# Design review: a nanobody against a Sphingomonadaceae acyl-homoserine-lactone synthase

## The starting design and how it sits

The starting design is a nanobody that sets all three CDRs and part of its framework against the loops and neighbouring helices of an acyl-homoserine-lactone synthase from Sphingomonadaceae. Every structure and binding effect described here is computed, and none is measured.

Target sequence: MIHVIDTHMASANRPLLQSMFADRKRLFVDLFGWDVPVVDGRYEIDQFDNSHTVYLIVADDDGGHAASIRLFPSTQPHMLGTLFPHLCPLGVPVDDGTWESSRLCLPQRHGAERRRLLRNMLFTAMVDVAIERGIERYTGVIPDPFRKEVLAMGWQAEALGPAVRIPGGPIGAFLIHVGADTPERLRWTGVYPQAADQVSA

Starting nanobody: ELQLVESGGGLVQAGGSLTVSCAASGFTFSNYAMGWSRQAPGKERELVAAITGGGLPLYADTVKGRFTISRDNAKNTLYLQMNSLKPEDTAMYYCAKIEVSFFKAREYWGQGTQVTVSG

In silico complex, binder last:
């Protein structure tokens, strides 16, 4: 089951969000070695976990966190604009219709096939949220090998600049345009689920 | 000119309660996770409670169920309600602004407020 959690829903979803922050710590700190704030050696958070943040969370059957991604408005101080503006030689995209994605969390406890399915569920939810809420574009900063995959998924997407080398490898920024045709574009690559009358294969 | 000013510390008997608070200025308070760190004599500073900008609290196991962190974004104020206090809670308590820079965490602290639990 996938949850879209705005700030006003945080109290009603406290256990789910806490399990997400624990999984973020296990992935980004324990596995990837990021030097980011950790509460009690257990929960990873940063300054972009605030009242403007929207979380997309896949919950497992027990109601715990299975996978998540974070969405954030470009009109507030955000990661690309404050930490990585040098990745965008032509300027950081900022407007009411542009949101940033970050913290894609696909815990290693899932097998590779399950992580791929969970990723596709999250990307589907990103598209659905964008259409519902009038979001026209998503940005993000990711490792360059993954950026190449994202740009190749069929949606209208582009690099915002060349990859830049940091400790851990090259990173780069992307821009994804979301419109009414985006679901069909992603169906061709298998990211977006087939329509019910086309699932009969 | 970021400022974090803690207050409300004092002497309290074991089993008692105390609220400490932090007045914040010089930044957009609601955009940041905030926390309470404590440092007892001879010990390292530890982040025992945090609250996201969206109001979600997180606690160390040693204080969970006894301490409540909260924030009032309209007043730029962070609170820690401490109940069922124990002598091991004796420490200097610091308000912390939690921020990530490019490759490492940045934390900003005030001058602290002393909490002493006599037992």
């Amino acid at each position: 089951m996938i949850h879209v959690i705005d700030t006003h829903m945080a109290s009603a979803n406290r256990p789910l969000l806490q399990s997400m922050f624990a999984d973020r710590k296990r992935l980004f700190v324990d596995l990837f070695g990021w030097d980011v704030p950790v509460v009690d050696g257990r929960y990873e958070i940063d300054q972009f976990d605030n009242s403007h943040t929207v979380y997309l969370i896949v919950a497992d059957d027990d109601g715990g966190h299975a996978a998540s991604i974070r969405l954030f408005p470009s009109t507030q101080p955000h990661m690309l604009g404050t930490l990585f503006p040098h990745l965008c030689p032509l300027g950081v995209p900022v407007d009411d219709g542009t949101w940033e994605s970050s913290r894609l969390c696909l815990p290693q406890r899932h097998g590779a096939e399950r992580r791929r399915l969970l990723r596709n569920m999250l990307f589907t939810a990103m598209v659905d949220v964008a259409i519902e809420r009038g979001i026209e574009r998503y940005t993000g900063v990711i490792p360059d090998p993954f950026r190449k995959e994202v740009l190749a998924m069929g949606w209208q997407a582009e690099a915002l600049g060349p990859a830049v080398r940091i400790p851990g490898g090259p990173i780069g920024a992307f821009l994804i345009h979301v419109g009414a045709d985006t679901p069909e574009r992603l169906r061709w690559t298998g990211v977006y689920p087939q329509a019910a009358d086309q699932v009969s294969a | 000119e970021l400022q974090l000013v803690e207050s409300g510390g004092g002497l309290v008997q074991a089993g008692g309660s105390l609220t400490v608070s932090c007045a914040a200025s010089g930044f957009t308070f609601s955009n940041y996770a905030m926390g309470w760190s404590r440092q007892a004599p001879g010990k390292e500073r530890e982040l025992v409670a945090a609250i996201t900008g969206g109001g979600l609290p997180l606690y160390a196991d040693t204080v969970k169920g006894r301490f409540t962190i909260s924030r009032d974004n309209a007043k730029n104020t962070l609170y820690l309600q401490m109940n069922s206090l124990k002598p091991e809670d004796t420490a200097m308590y610091y308000c912390a602004k939690i921020e990530v820079s490019f490759f490492k965490a940045r934390e900003y602290w005030g001058q602290g407020t002393q909490v002493t639990v006599s037992g």

Residues are numbered sequentially along each chain, with no antibody numbering scheme.

In CDR1, N31 hydrogen-bonds to target N50 and H52, and Y32 rests on target Q47. CDR2 lays L56 and L58 along the target helix from R14 to F21, while G53 bonds backbone to backbone with target D49. CDR3 covers target V36 and P37, pairs the backbone of A105 with that of target D35, and reaches target I166 through F103. Framework D61 forms a salt bridge with target R42.

## CDR1 and CDR2 beside target N50

Round 1 combines N31W and K104R, and ranks lower than the start. The variant has no reliable pose, so its contacts cannot be read. Tryptophan may disrupt the hydrogen bonding of N31, whereas K104 has only a glancing contact with target D35 to lose, but neither substitution is isolated.

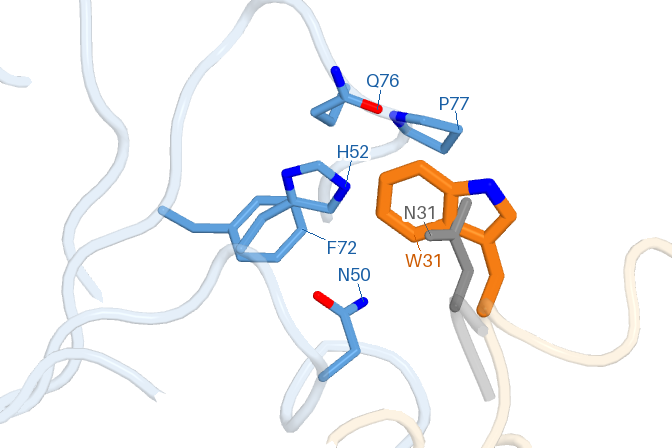
N31W near target N50, H52 and Q76, with the old side chain gray, the new one orange and target residues blue. These views use one predicted model apiece and draw its polar contacts as dashes; the text goes by what most predictions agree on, which may be fewer bonds.

Round 2 makes G54D, F103G and K104R, and the design ranks far lower, again without a dependable pose. G54 lies close to target D49, which could repel an aspartate, and glycine at 103 removes the ring that meets target I166. Either may contribute, and the start remains the running best.

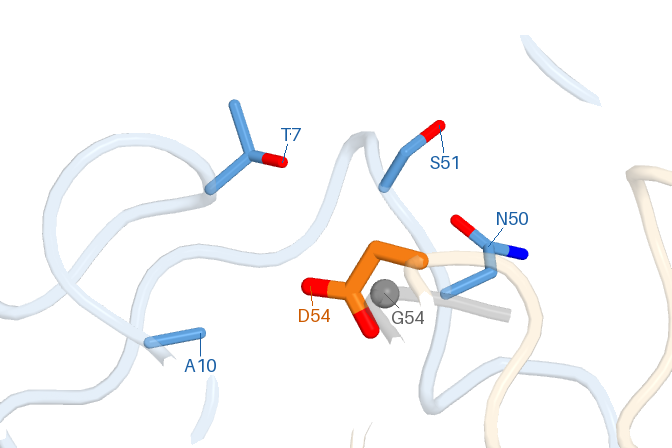
G54D beside target T7, A10, N50 and S51.

## CDR3 at target F84 and I166

With Y59T and F103L, round 3 ranks about level with the start and is not carried forward. Threonine, like tyrosine, only grazes target D40 and Y43. Leucine lies against target F84 in place of I166, which suggests an even exchange of hydrophobic contacts.

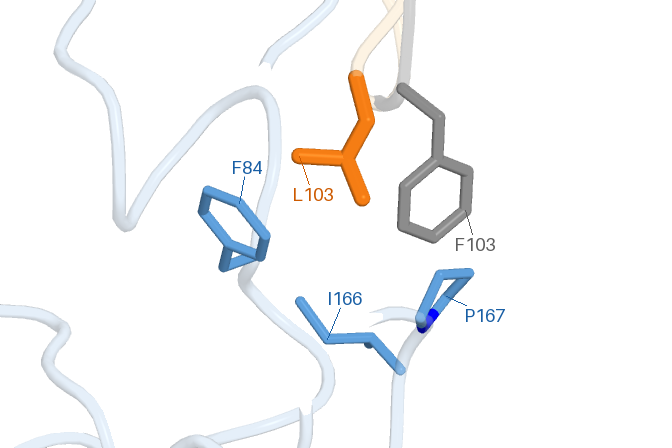
F103L with target F84, I166 and P167.

Round 4 tries F103M alone, ranks higher and becomes the running best. Methionine keeps the contact with target I166 and adds target W34, while binder F102 picks up target H86. A long, flexible hydrophobic chain may fit this patch more easily than a rigid ring.

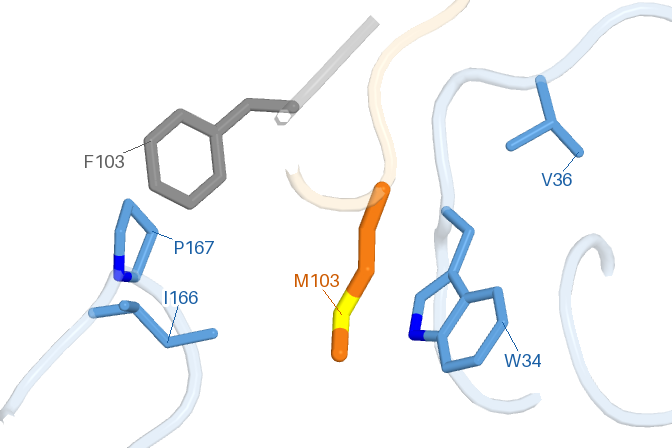
F103M among target W34, V36, I166 and P167.

## Around target I45 to Q47 and L83

Round 5 introduces E99D, S101D and E107T, and ranks far lower than the running best. Beforehand, E99 brushes target P37 and Q47, S101 brushes target L83, and E107 has no lasting contact. The variant cannot be placed with confidence. A new charge beside hydrophobic L83 is one possible cause.

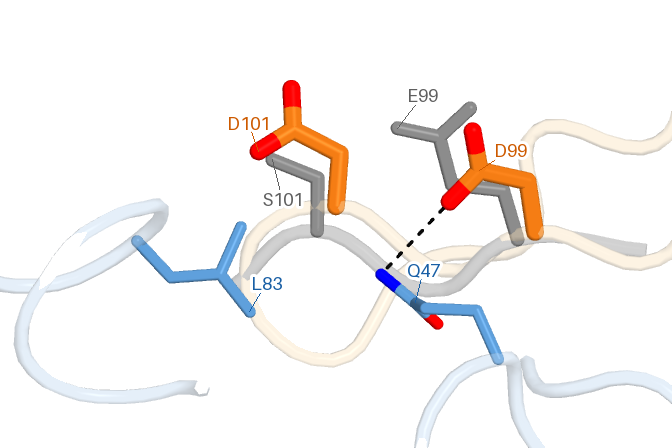
E99D and S101D near target Q47 and L83.

A33L, the only substitution in round 6, also ranks far lower. The alanine just reaches target I45 and D46, and the leucine variant has no trustworthy pose. The likely reading is that there is too little room for a larger side chain.

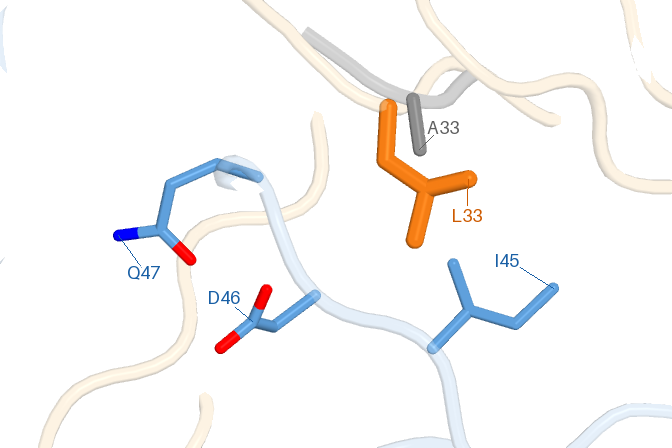
A33L facing target I45, D46 and Q47.

Round 7 pairs S101W with E107M and ranks far lower, leaving the F103M design in place. Its pose is uncertain. Tryptophan may crowd the spot where serine skims target L83, although this round and round 5 both remove E107, so a role for that glutamate cannot be excluded.

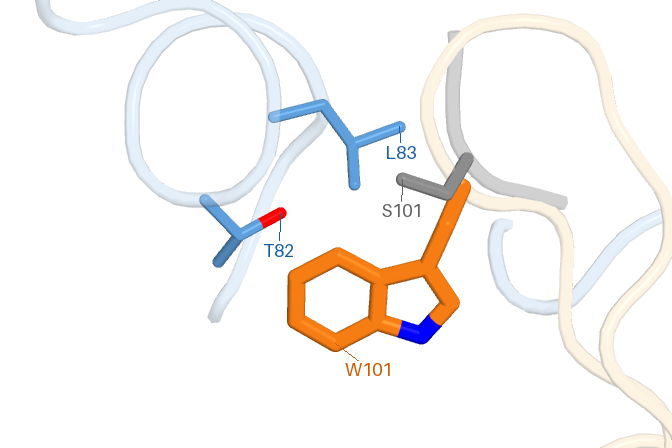
S101W next to target T82 and L83.

## The target's R14 helix and D35 loop

In round 8, L56F ranks higher and joins the running best. Leucine contacts target R14, L17 and F21, and phenylalanine keeps these while extending to A10 and Q18. The broader ring probably covers the helix's nonpolar surface more fully, outweighing the lost contact between binder F102 and target H86.

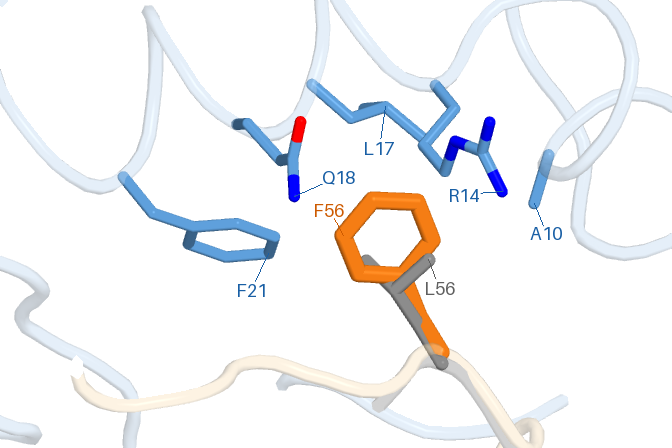
L56F against target A10, R14, L17, Q18 and F21.

Round 9 brings P57G, F102G and K104R together; it ranks higher, and all three are kept. Going in, these residues only graze target Q18, L83 and D35, respectively. Afterwards, G57 makes a backbone hydrogen bond to target R14, G102 has no persistent contact, and R104 lies against target D35 in a salt bridge.

Other contacts shift too. Binder A50, V100 and M103 gain target V39, L83 and F84, respectively, while L58 leaves target I45, V100 leaves target D46, and M103 loses a backbone bond to target D35. The new polar contacts plausibly help, but no single substitution can take the credit.

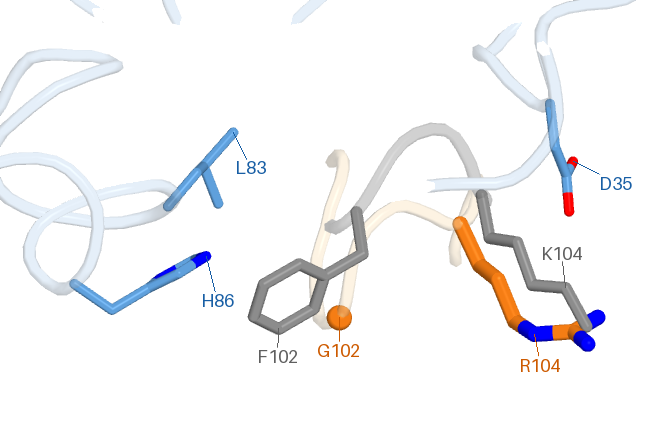
F102G and K104R with target D35, L83 and H86.

## CDR1 facing target I45 to Q47

Round 10 applies A33L to this running best, and it ranks far lower. Alanine lightly touches target I45, D46 and Q47, whereas leucine holds no steady contact. Binder G53 and D61 lose their backbone hydrogen bonds to target D49 and D40, and L58 comes off target F21. Such scattered losses suggest that the added bulk displaces the nanobody.

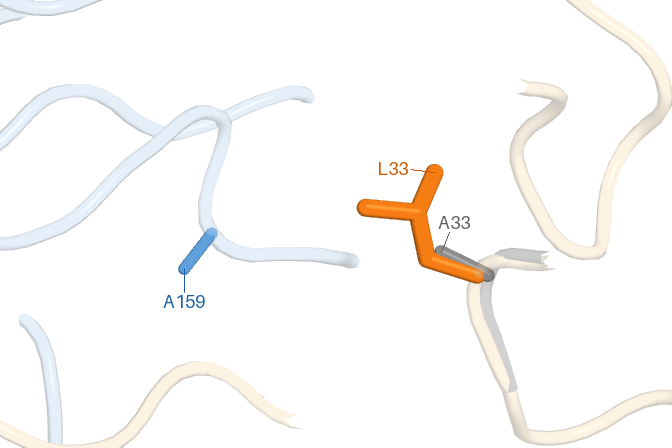
A33L with target A159, the old binder laid onto the new pose.

## CDR3 along target D35 to P37

M103N ranks lower in round 11. Methionine sits against target F84 and I166, while asparagine reaches neither and only skims target D35. A short polar amide appears poorly suited to a patch that accepts phenylalanine or leucine and favors methionine.

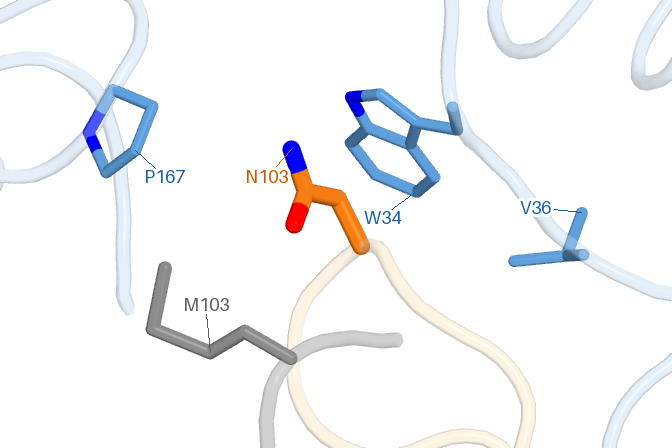
M103N near target W34, V36 and P167, the old binder laid onto the new pose.

Round 12 combines F56E, R104G and A105Y, and ranks far lower. No reliable pose emerges, and each substitution could be responsible. Glutamate replaces the ring on the target helix, glycine cannot form the salt bridge to target D35, and tyrosine adds bulk where A105 fits closely against target D35, V36 and P37.

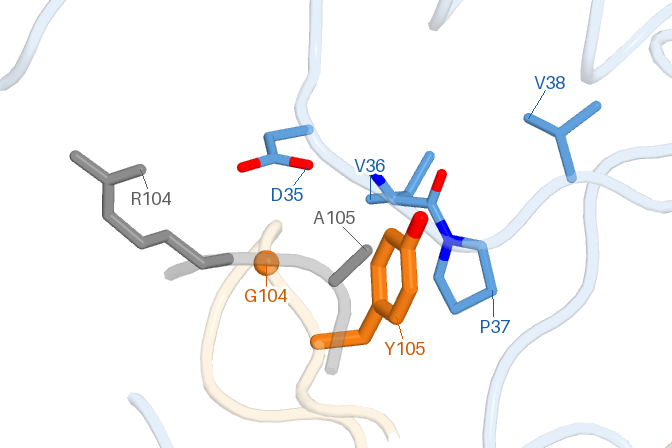
A105Y and R104G beside target D35 to V38, the variant laid onto the earlier design's pose.

## Contacts at target Q47 and R14

Round 13 makes Y32F and E99L, which together rank higher and become the running best. Both positions lean on target Q47 before and after, so the contacts do not explain the gain. Shedding a hydroxyl and a charge may make this surface easier to bury, but the two effects are not separated.

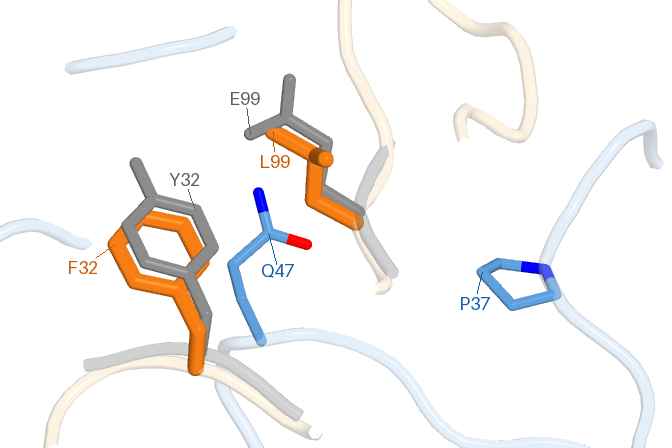
E99L and Y32F with target P37 and Q47.

In round 14, G57R ranks lower. The backbone hydrogen bond to target R14 survives, and binder L58 even gains target V39, so no lost contact accounts for the result. Repulsion between the new arginine and target R14 is a possibility.

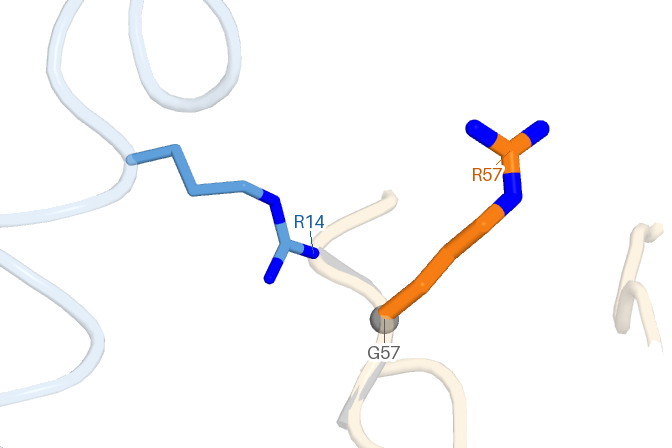
G57R beside target R14.

Round 15 tries V100L, and the design ranks lower than the running best. Leucine retains valine's contacts with target V36, P37 and L83 and its backbone bond to Q47, and adds D46. However, binder L99 comes off target Q47 and A105 loses a hydrogen bond to target D35, suggesting that the longer side chain unsettles CDR3.

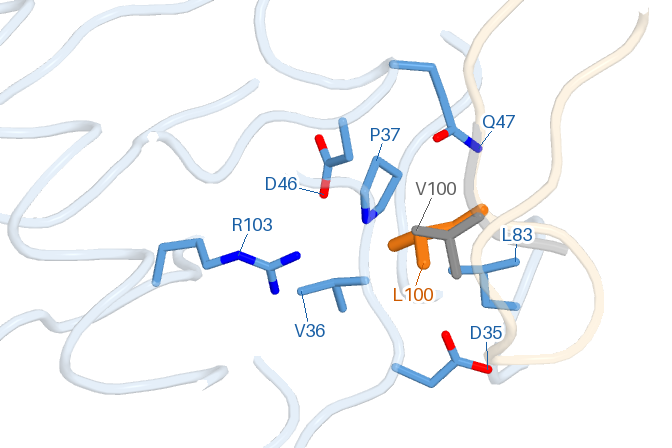
V100L among target D35, V36, P37, D46, Q47 and L83.

## What this target wants from a binder

The best design overall comes from round 13 and carries Y32F, L56F, P57G, E99L, F102G, F103M and K104R. It ranks far higher than the start, and its interface is predicted with confidence.

Final nanobody: ELQLVESGGGLVQAGGSLTVSCAASGFTFSNFAMGWSRQAPGKERELVAAITGGGFGLYADTVKGRFTISRDNAKNTLYLQMNSLKPEDTAMYYCAKILVSGMRAREYWGQGTQVTVSG

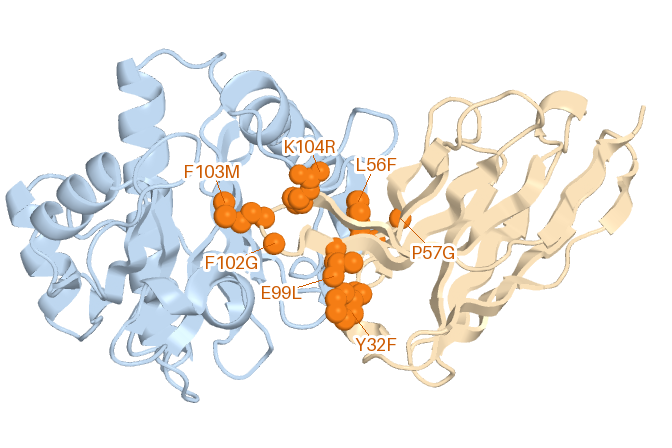
The final complex, with the target pale blue, the binder pale orange and side chains that differ from the start as orange spheres.

In CDR2, the predictions favor an aromatic ring at 56 on the target's R14 to F21 helix. In CDR3, they favor a flexible hydrophobic methionine at 103 near target F84 and I166, and valine over leucine at 100. Small G53 and A105 supply backbone bonds to target D49 and D35 in both the starting and final designs, and framework D61 pairs with target R42.

Other preferences are supported only in combination: phenylalanine at 32 with leucine at 99 around target Q47, and glycines at 57 and 102 with an arginine at 104 facing target D35.

The predictions weigh most clearly against added bulk at binder position 33, and also against asparagine at 103 and arginine at 57. Charged or bulky replacements at 31, 54, 101 and 105, and glutamate at 56, are suspect on weaker evidence, since each comes with other substitutions. As A33 suggests, a residue that hardly contacts this target may still have no room to grow.